Side-chain swaps in a minibinder against nucleoside-diphosphate kinase

The target is nucleoside-diphosphate kinase: MALQQTLVLIKPDGVARGLTGEITKRFERIGLKIVALKLVRVNMDHAKQHYTEDITERHGEKVRDNLLNFITEGPVVAMILEGVDAIANVRKIVGSTESKSASPGTIRGDFSHVSYSHADEKEIPVKNVIHASADETDAKNETALWFSIDEICDYKRTDECHVF

The starting binder is: SEEADLNGDPDEDQMSIAFYRMLLRKDARKGTLSPDERRKNRRSLLFLLARRGRRAEVEAVATPEDRAAIAAGKGDPQAERVVRVLRAN

Backbone model:
């Protein structure tokens, strides 16, 4: 099995709620290695490279506009996580976002269900805390978009023989 | 069937579904959309619900006009995508 790298963004709502430490801990606890990490405010040009016109075709212009406005509202924490099957494992920890139910123990289940209840009551767009690359193609493109090669660190964790 | 319509990311779909439900709920209360905008956004919602296999919700959301467009299977690109996904699921 080959090691994968995947991109995670803690979105502005997650950063503003002070969830960065808890979220990061959940990834490291299962043996995923942080190989890049930064707090950054993105401009609209950068946001458009992440949420491309393909979203307009797949979901509509109003959806894309909402995503762009959301990701630029405040700083995000970007990270690259490395591990065996990292793309699938990160998405499992993140959890699904079904509006009426949450899977307890996942990041979205533990933190996003409050945001959905608030959004429903206030009739505003939902905010869901975290982004994770959907597949290998997205992971390759997104890691290259958010980090330069100089920002990616090669090092060994002391437990790699047990988790890799 | 076209694989792109059938293979959407569940997380993106659920976020977009929530967004369209919010938008249409606000419109029902405050009248924020034109009739054309309302139809387009509703059919985007129908497509996403159909792609997630949520047929009971498709039936609850669709108007008689939507059902006629879906039954016709031609002439409206959004209705064509809904039909494609419903036939595959």
């Amino acid at each position: 099995m080959a090691l994968q790298q995947t991109l995670v963004l803690i979105k502005p709502d997650g950063v503003a709620r002070g969830l960065t430490g808890e979220i990061t801990k959940r990834f490291e606890r299962i043996g995923l290695k942080i190989v890049a990490l930064k707090l950054v405010r993105v401009n609209m040009d950068h946001a458009k490279q992440h949420y491309t016109e393909d979203i307009t075709e797949r979901h509509g212009e109003k959806v894309r506009d909402n995503l762009l406005n959301f990701i630029t509202e405040g700083p995000v924490v970007a990270m690259i996580l490395e591990g065996v099957d990292a793309i699938a494992n990160v998405r499992k920890i993140v959890g699904s976002t079904e509006s009426k139910s949450a899977s307890p123990g996942t990041i979205r289940g533990d933190f996003s269900h409050v945001s959905y209840s608030h959004a429903d009551e206030k009739e505003i767009p939902v905010k869901n805390v975290i982004h994770a690359s959907a597949d290998e193609t997205d992971a390759k493109n997104e890691t290259a978009l958010w980090f330069s090669i100089d920002e990616i660190c090669d090092y060994k964790r002391t437990d790699e023989c047990h988790v890799f | 069937s076209e694989e792109a319509d059938l293979n959407g990311d569940p997380d993106e779909d659920q976020m977009s579904i929530a967004f369209y439900r919010m938008l249409l709920r606000k419109d029902a209360r405050k009248g924020t959309l034109s009739p054309d905008e309302r139809r387009k956004n509703r059919r985007s919602l129908l497509f996403l619900l159909a792609r997630r296999g949520r047929r009971a919700e498709v039936e609850a959301v669709a108007t008689p006009e939507d059902r006629a467009a879906i039954a016709a299977g031609k002439g409206d690109p959004q209705a064509e995508r809904v039909v494609r996904v419903l036939r595959a699921n």

All structures and outcomes here are computed rather than measured, so they could be mistaken.

Round 1. Within the binder, Phe19Trp sharply decreases predicted affinity relative to the starting design, our first incumbent. Phe19, on helix 1, nestles against the target's Lys62, Val63, Asn66 and Pro125. With tryptophan there, the complex cannot be modelled reliably. The likely explanation is that this site suits the shape of a phenyl ring and cannot accommodate the larger indole.

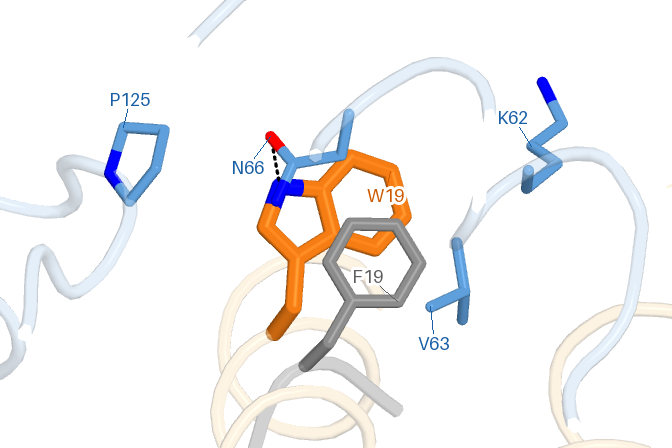
Phe19Trp beside target Lys62, Val63, Asn66 and Pro125, with the old side chain gray, the new one orange and target residues blue. Only one of the repeated predictions is pictured each time, with dashes for its possible hydrogen bonds; the discussion ignores those that don't recur across predictions.

Round 2. With Asp11Tyr in place, the target is predicted to be engaged worse than by the incumbent. Asp11, on helix 1, forms salt bridges with the target's Arg91 and Arg108, while the variant has no dependable docking arrangement. Two arginines make a natural home for a carboxylate, and a bulky neutral ring presumably cannot stand in.

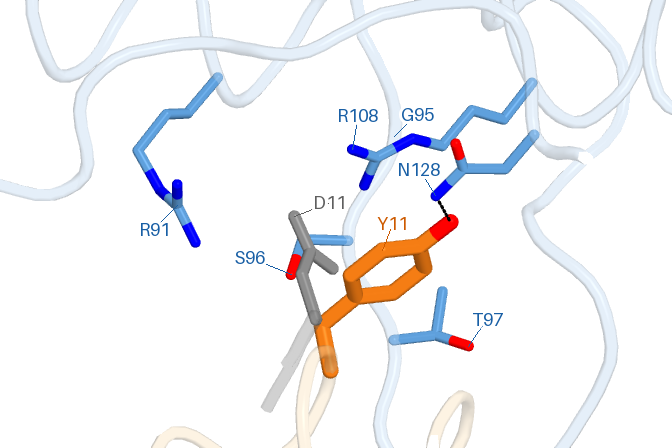
Asp11Tyr with target Arg91, Thr97, Arg108 and nearby residues.

Round 3. For this binder, Ala18Thr greatly hinders predicted binding. Ala18 only grazes the target's Val126, and the variant cannot be placed with confidence. So light a contact explains little, but threonine's branched side chain may crowd the interface or unsettle helix 1, since it favors helices less than alanine does.

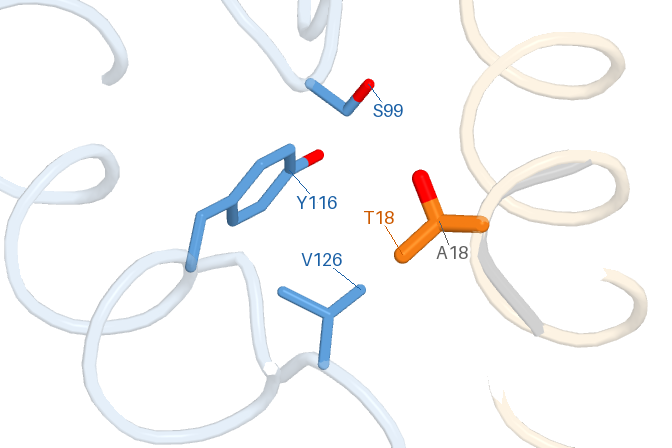
Ala18Thr, laid onto the earlier design's pose, with target Ser99, Tyr116 and Val126.

Round 4. The prediction for Ser44Asn places it above the incumbent. Ser44, on helix 2, has no consistent contact with the target, whereas asparagine just reaches the target's His59 and Gly60. A longer polar side chain may fill out the edge of the interface, though the contact is too faint to be sure. Asn44 is carried forward.

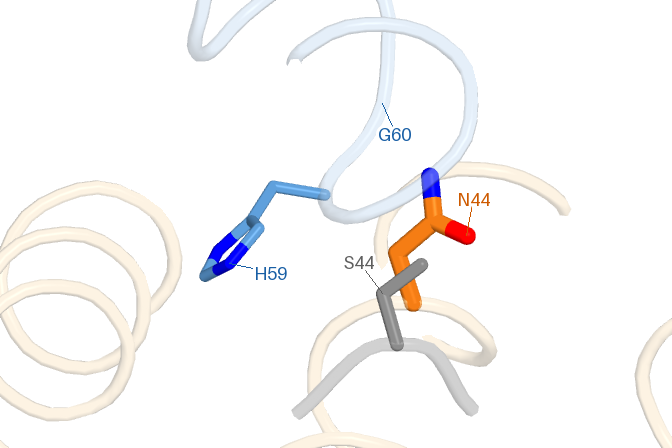
Ser44Asn near target His59 and Gly60.

Round 5. The Asn41Asp swap increases the binder's predicted affinity. Asn41, also on helix 2, merely brushes the target's Lys62, but aspartate rests against it and forms a salt bridge. Adding a complementary charge with almost no change in shape is the probable benefit. Elsewhere, binder Lys30 gains a salt bridge to target Glu123, while binder Leu23 and Arg29 lose packing against Lys62 and Glu123, respectively. Asp41 joins the incumbent.

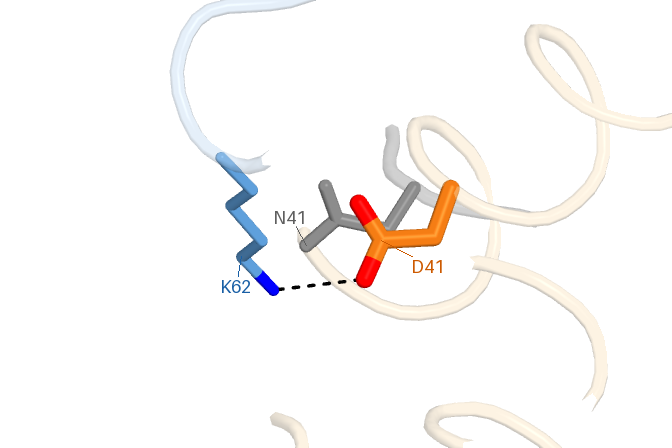
Asn41Asp with target Lys62.

Round 6. With Glu3Ala, the modelled binder engages the target about as well as the incumbent does. Neither side chain holds a lasting target contact from this spot in the N-terminal loop, so the charge seems dispensable. The incumbent keeps Glu3.

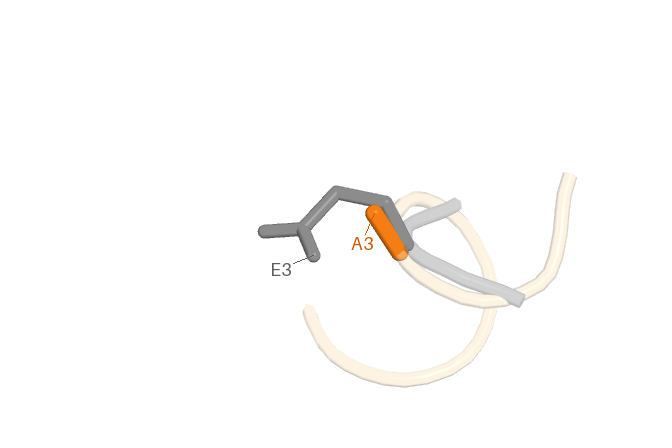
Glu3Ala, with no target residue close enough to draw.

Round 7. Asn7Pro helps predicted binding. Asn7 makes no regular target contact, and proline only skims the target's Arg58, but the surrounding loop changes partners. Binder Ser1 now hydrogen-bonds to target Glu57, and binder Ala4 leans on the same residue. Meanwhile, target Arg58 loses a salt bridge from binder Glu12 and a hydrogen bond to its backbone from binder Arg81. Proline restricts backbone motion, so it may steady the loop in a useful shape. Pro7 is kept alongside Asp41 and Asn44.

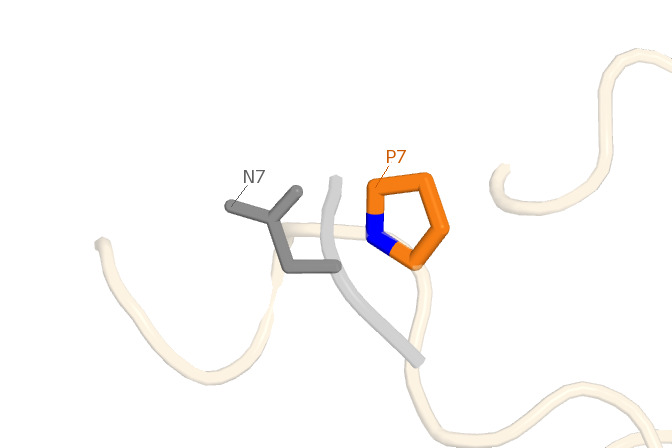
Asn7Pro, with no target residue near enough to be shown.

Round 8. Tyr20Leu comes out level with the incumbent in predicted binding. Tyr20, on helix 1, hydrogen-bonds to the backbone of target His59 and packs against target Val63. Leucine keeps only the packing, suggesting that hydrophobic contact may be enough here. Compensation is also possible: the binder's N-terminal loop trades its Glu57 contacts for bonds to target Arg58 through Ser1 and Asp5. Tyr20 stays.

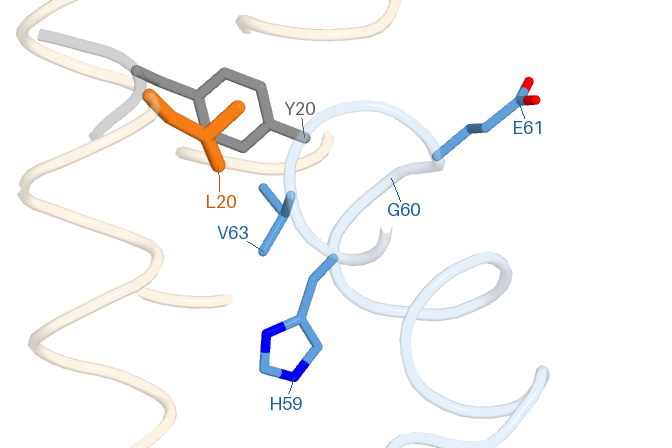
Tyr20Leu with target His59, Gly60, Glu61 and Val63.

Round 9. Within the binder, Glu37Tyr lowers predicted affinity. Both residues make only glancing contact with the target's Lys62 from helix 2, so the contacts do not account for the drop. One possibility is that glutamate attracts the lysine at a distance, which neutral tyrosine cannot do. The swap is discarded.

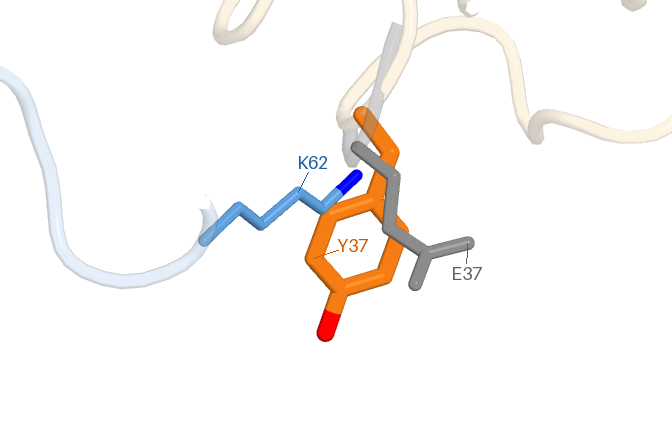
Glu37Tyr near target Lys62.

Round 10. With Phe19Ile in place, predicted engagement is far worse than the incumbent's. Isoleucine still meets the target's Val63 and Asn66 and adds Leu67, but lets go of Lys62 and Pro125. Binder Met22 also loses its packing on target Glu123, and new contacts from binder Glu12, Ala18 and Leu23 do not make up the difference. Taken with round 1, this suggests that the site wants phenylalanine's particular size and flat shape, beyond simple hydrophobicity.

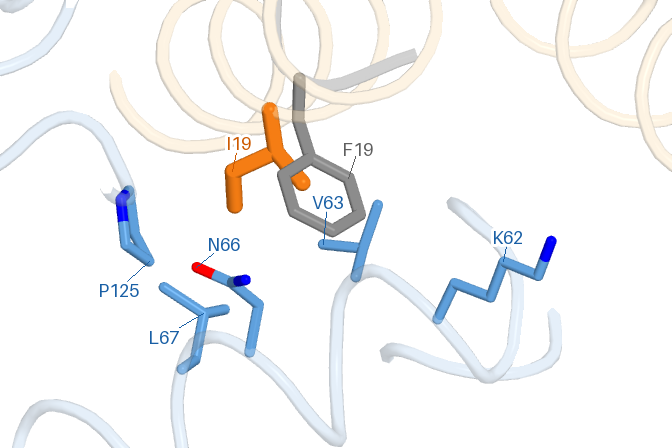
Phe19Ile with target Lys62, Val63, Asn66, Leu67 and Pro125.

Round 11. For this design, Ser16Ile is a major hindrance to predicted binding. Ser16, on helix 1, sits against the target's His59 and Val63 and hydrogen-bonds to His59. Isoleucine touches both but has no hydroxyl to offer. The lost bond and the extra bulk probably each cost something. The binder's N-terminal contacts with target Glu57 disappear too, although they also did so in round 8 with no net penalty.

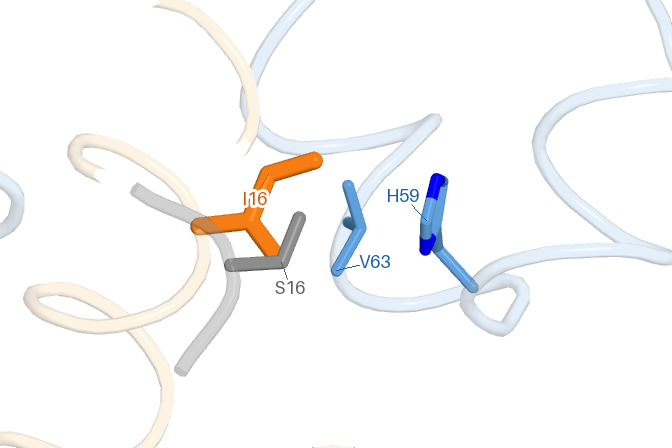
Ser16Ile against target His59 and Val63.

Round 12. The calculation puts Gln14Ala on a par with the incumbent. From helix 1, glutamine lightly touches the target's Glu98 and Tyr116, and alanine just as lightly touches Thr97. This side chain apparently contributes little, and Gln14 remains.

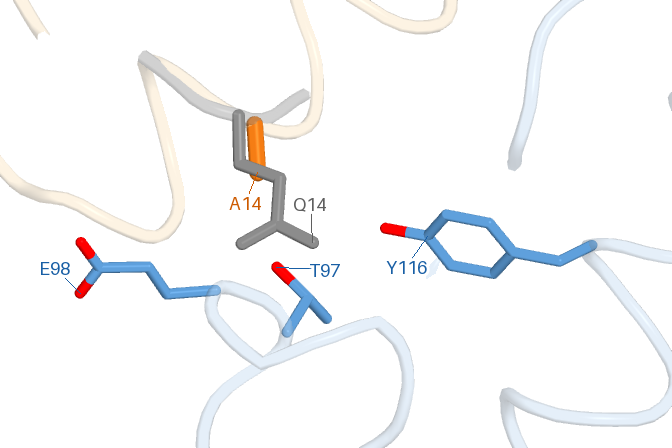
Gln14Ala with target Thr97, Glu98 and Tyr116.

Round 13. The Asp13Ala swap decreases predicted affinity for the target. Either residue only grazes the target's His59, so the contacts offer no clear reason. The negative charge may matter, either by complementing the generally basic target surface nearby or by stabilizing the start of helix 1. The incumbent is unchanged.

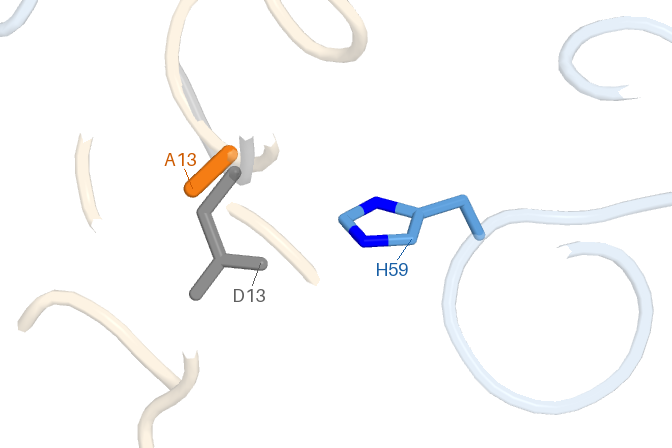
Asp13Ala near target His59.

Round 14. With Arg51Lys, the binder is expected to engage the target less well than the incumbent. Arg51, on helix 2, hydrogen-bonds to the backbone of target Arg58, despite their like charges. Lysine loses that bond and only brushes target His59. Among other shifts, binder Glu12 pairs with Arg58 and the N-terminus leaves target Glu57. Since the charge is conserved, arginine's reach and hydrogen-bonding geometry are probably what count. Arg51 is retained.

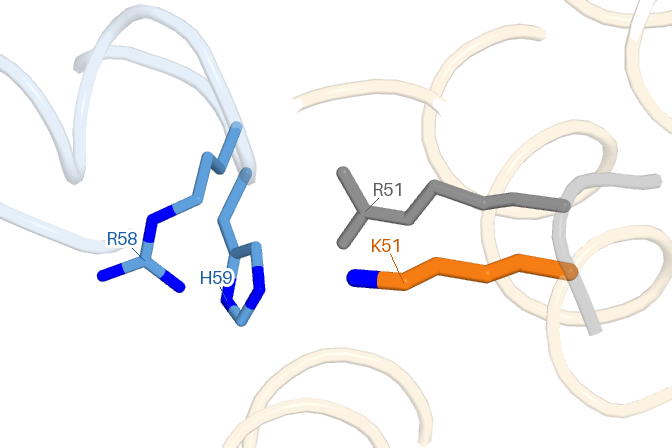
Arg51Lys with target Arg58 and His59.

Round 15. For this binder, Asp13Glu is essentially neutral for predicted binding. The longer glutamate packs against the target's His59, and binder Asp9, Gln14 and Arg51 add packing on target Ala134, Thr97 and Arg58, respectively, all without a clear gain. Together with round 13, this suggests that an acidic group matters more here than its exact length. The incumbent stands.

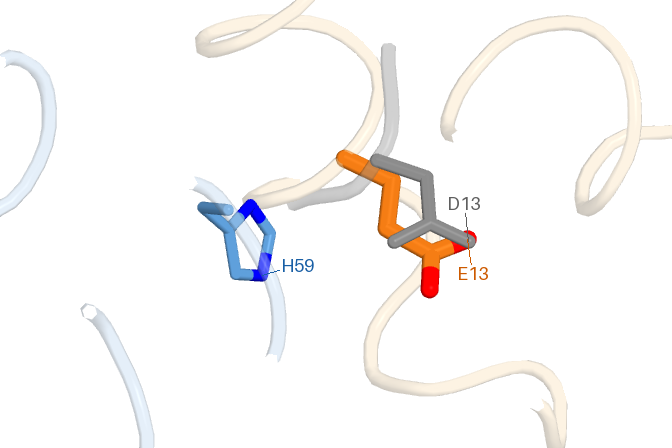
Asp13Glu beside target His59.

The best design overall is the one from round 7, carrying Asn7Pro, Asn41Asp and Ser44Asn. It is predicted to bind far better than the starting design, and its interface is modelled with confidence.

Its sequence is: SEEADLPGDPDEDQMSIAFYRMLLRKDARKGTLSPDERRKDRRNLLFLLARRGRRAEVEAVATPEDRAAIAAGKGDPQAERVVRVLRAN

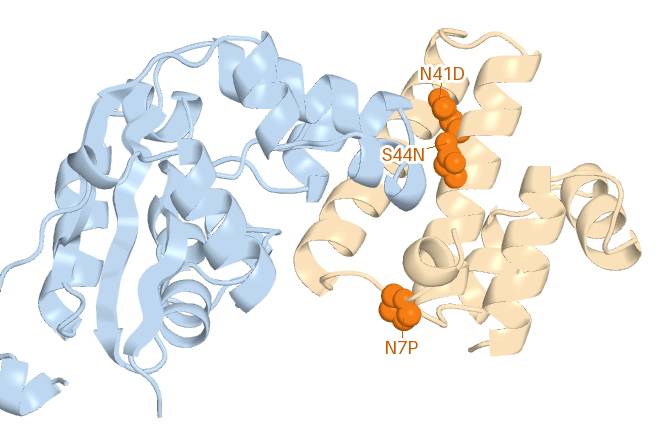
The final complex, with the target pale blue, the binder pale orange and the side chains that differ from the start as orange spheres.

So what does this target want? The predictions favor a close-fitting helix 1, with phenylalanine at binder position 19 against target Lys62, Val63, Asn66 and Pro125, a small hydrogen-bonding residue at 16 for target His59, and alanine at 18. Binder Met15 and Met22 extend the modelled packing, though neither was varied.

Around that core, the predictions favor acids at binder position 11, facing target Arg91, at 41 and 37, near target Lys62, and at 13, where either acid serves. They also favor arginine at binder position 51 for the backbone of target Arg58, asparagine at 44 and proline at 7. Binder Arg25, Arg29 and Lys30, all untested, complement the target's Asp120 and Glu123.

Binder positions 3 and 14 tolerate alanine, and 20 tolerates leucine. The swaps to avoid, going by the predictions, are those that add bulk at 16 or 18, reshape the ring at 19, remove the favored acids or replace Arg51 with lysine.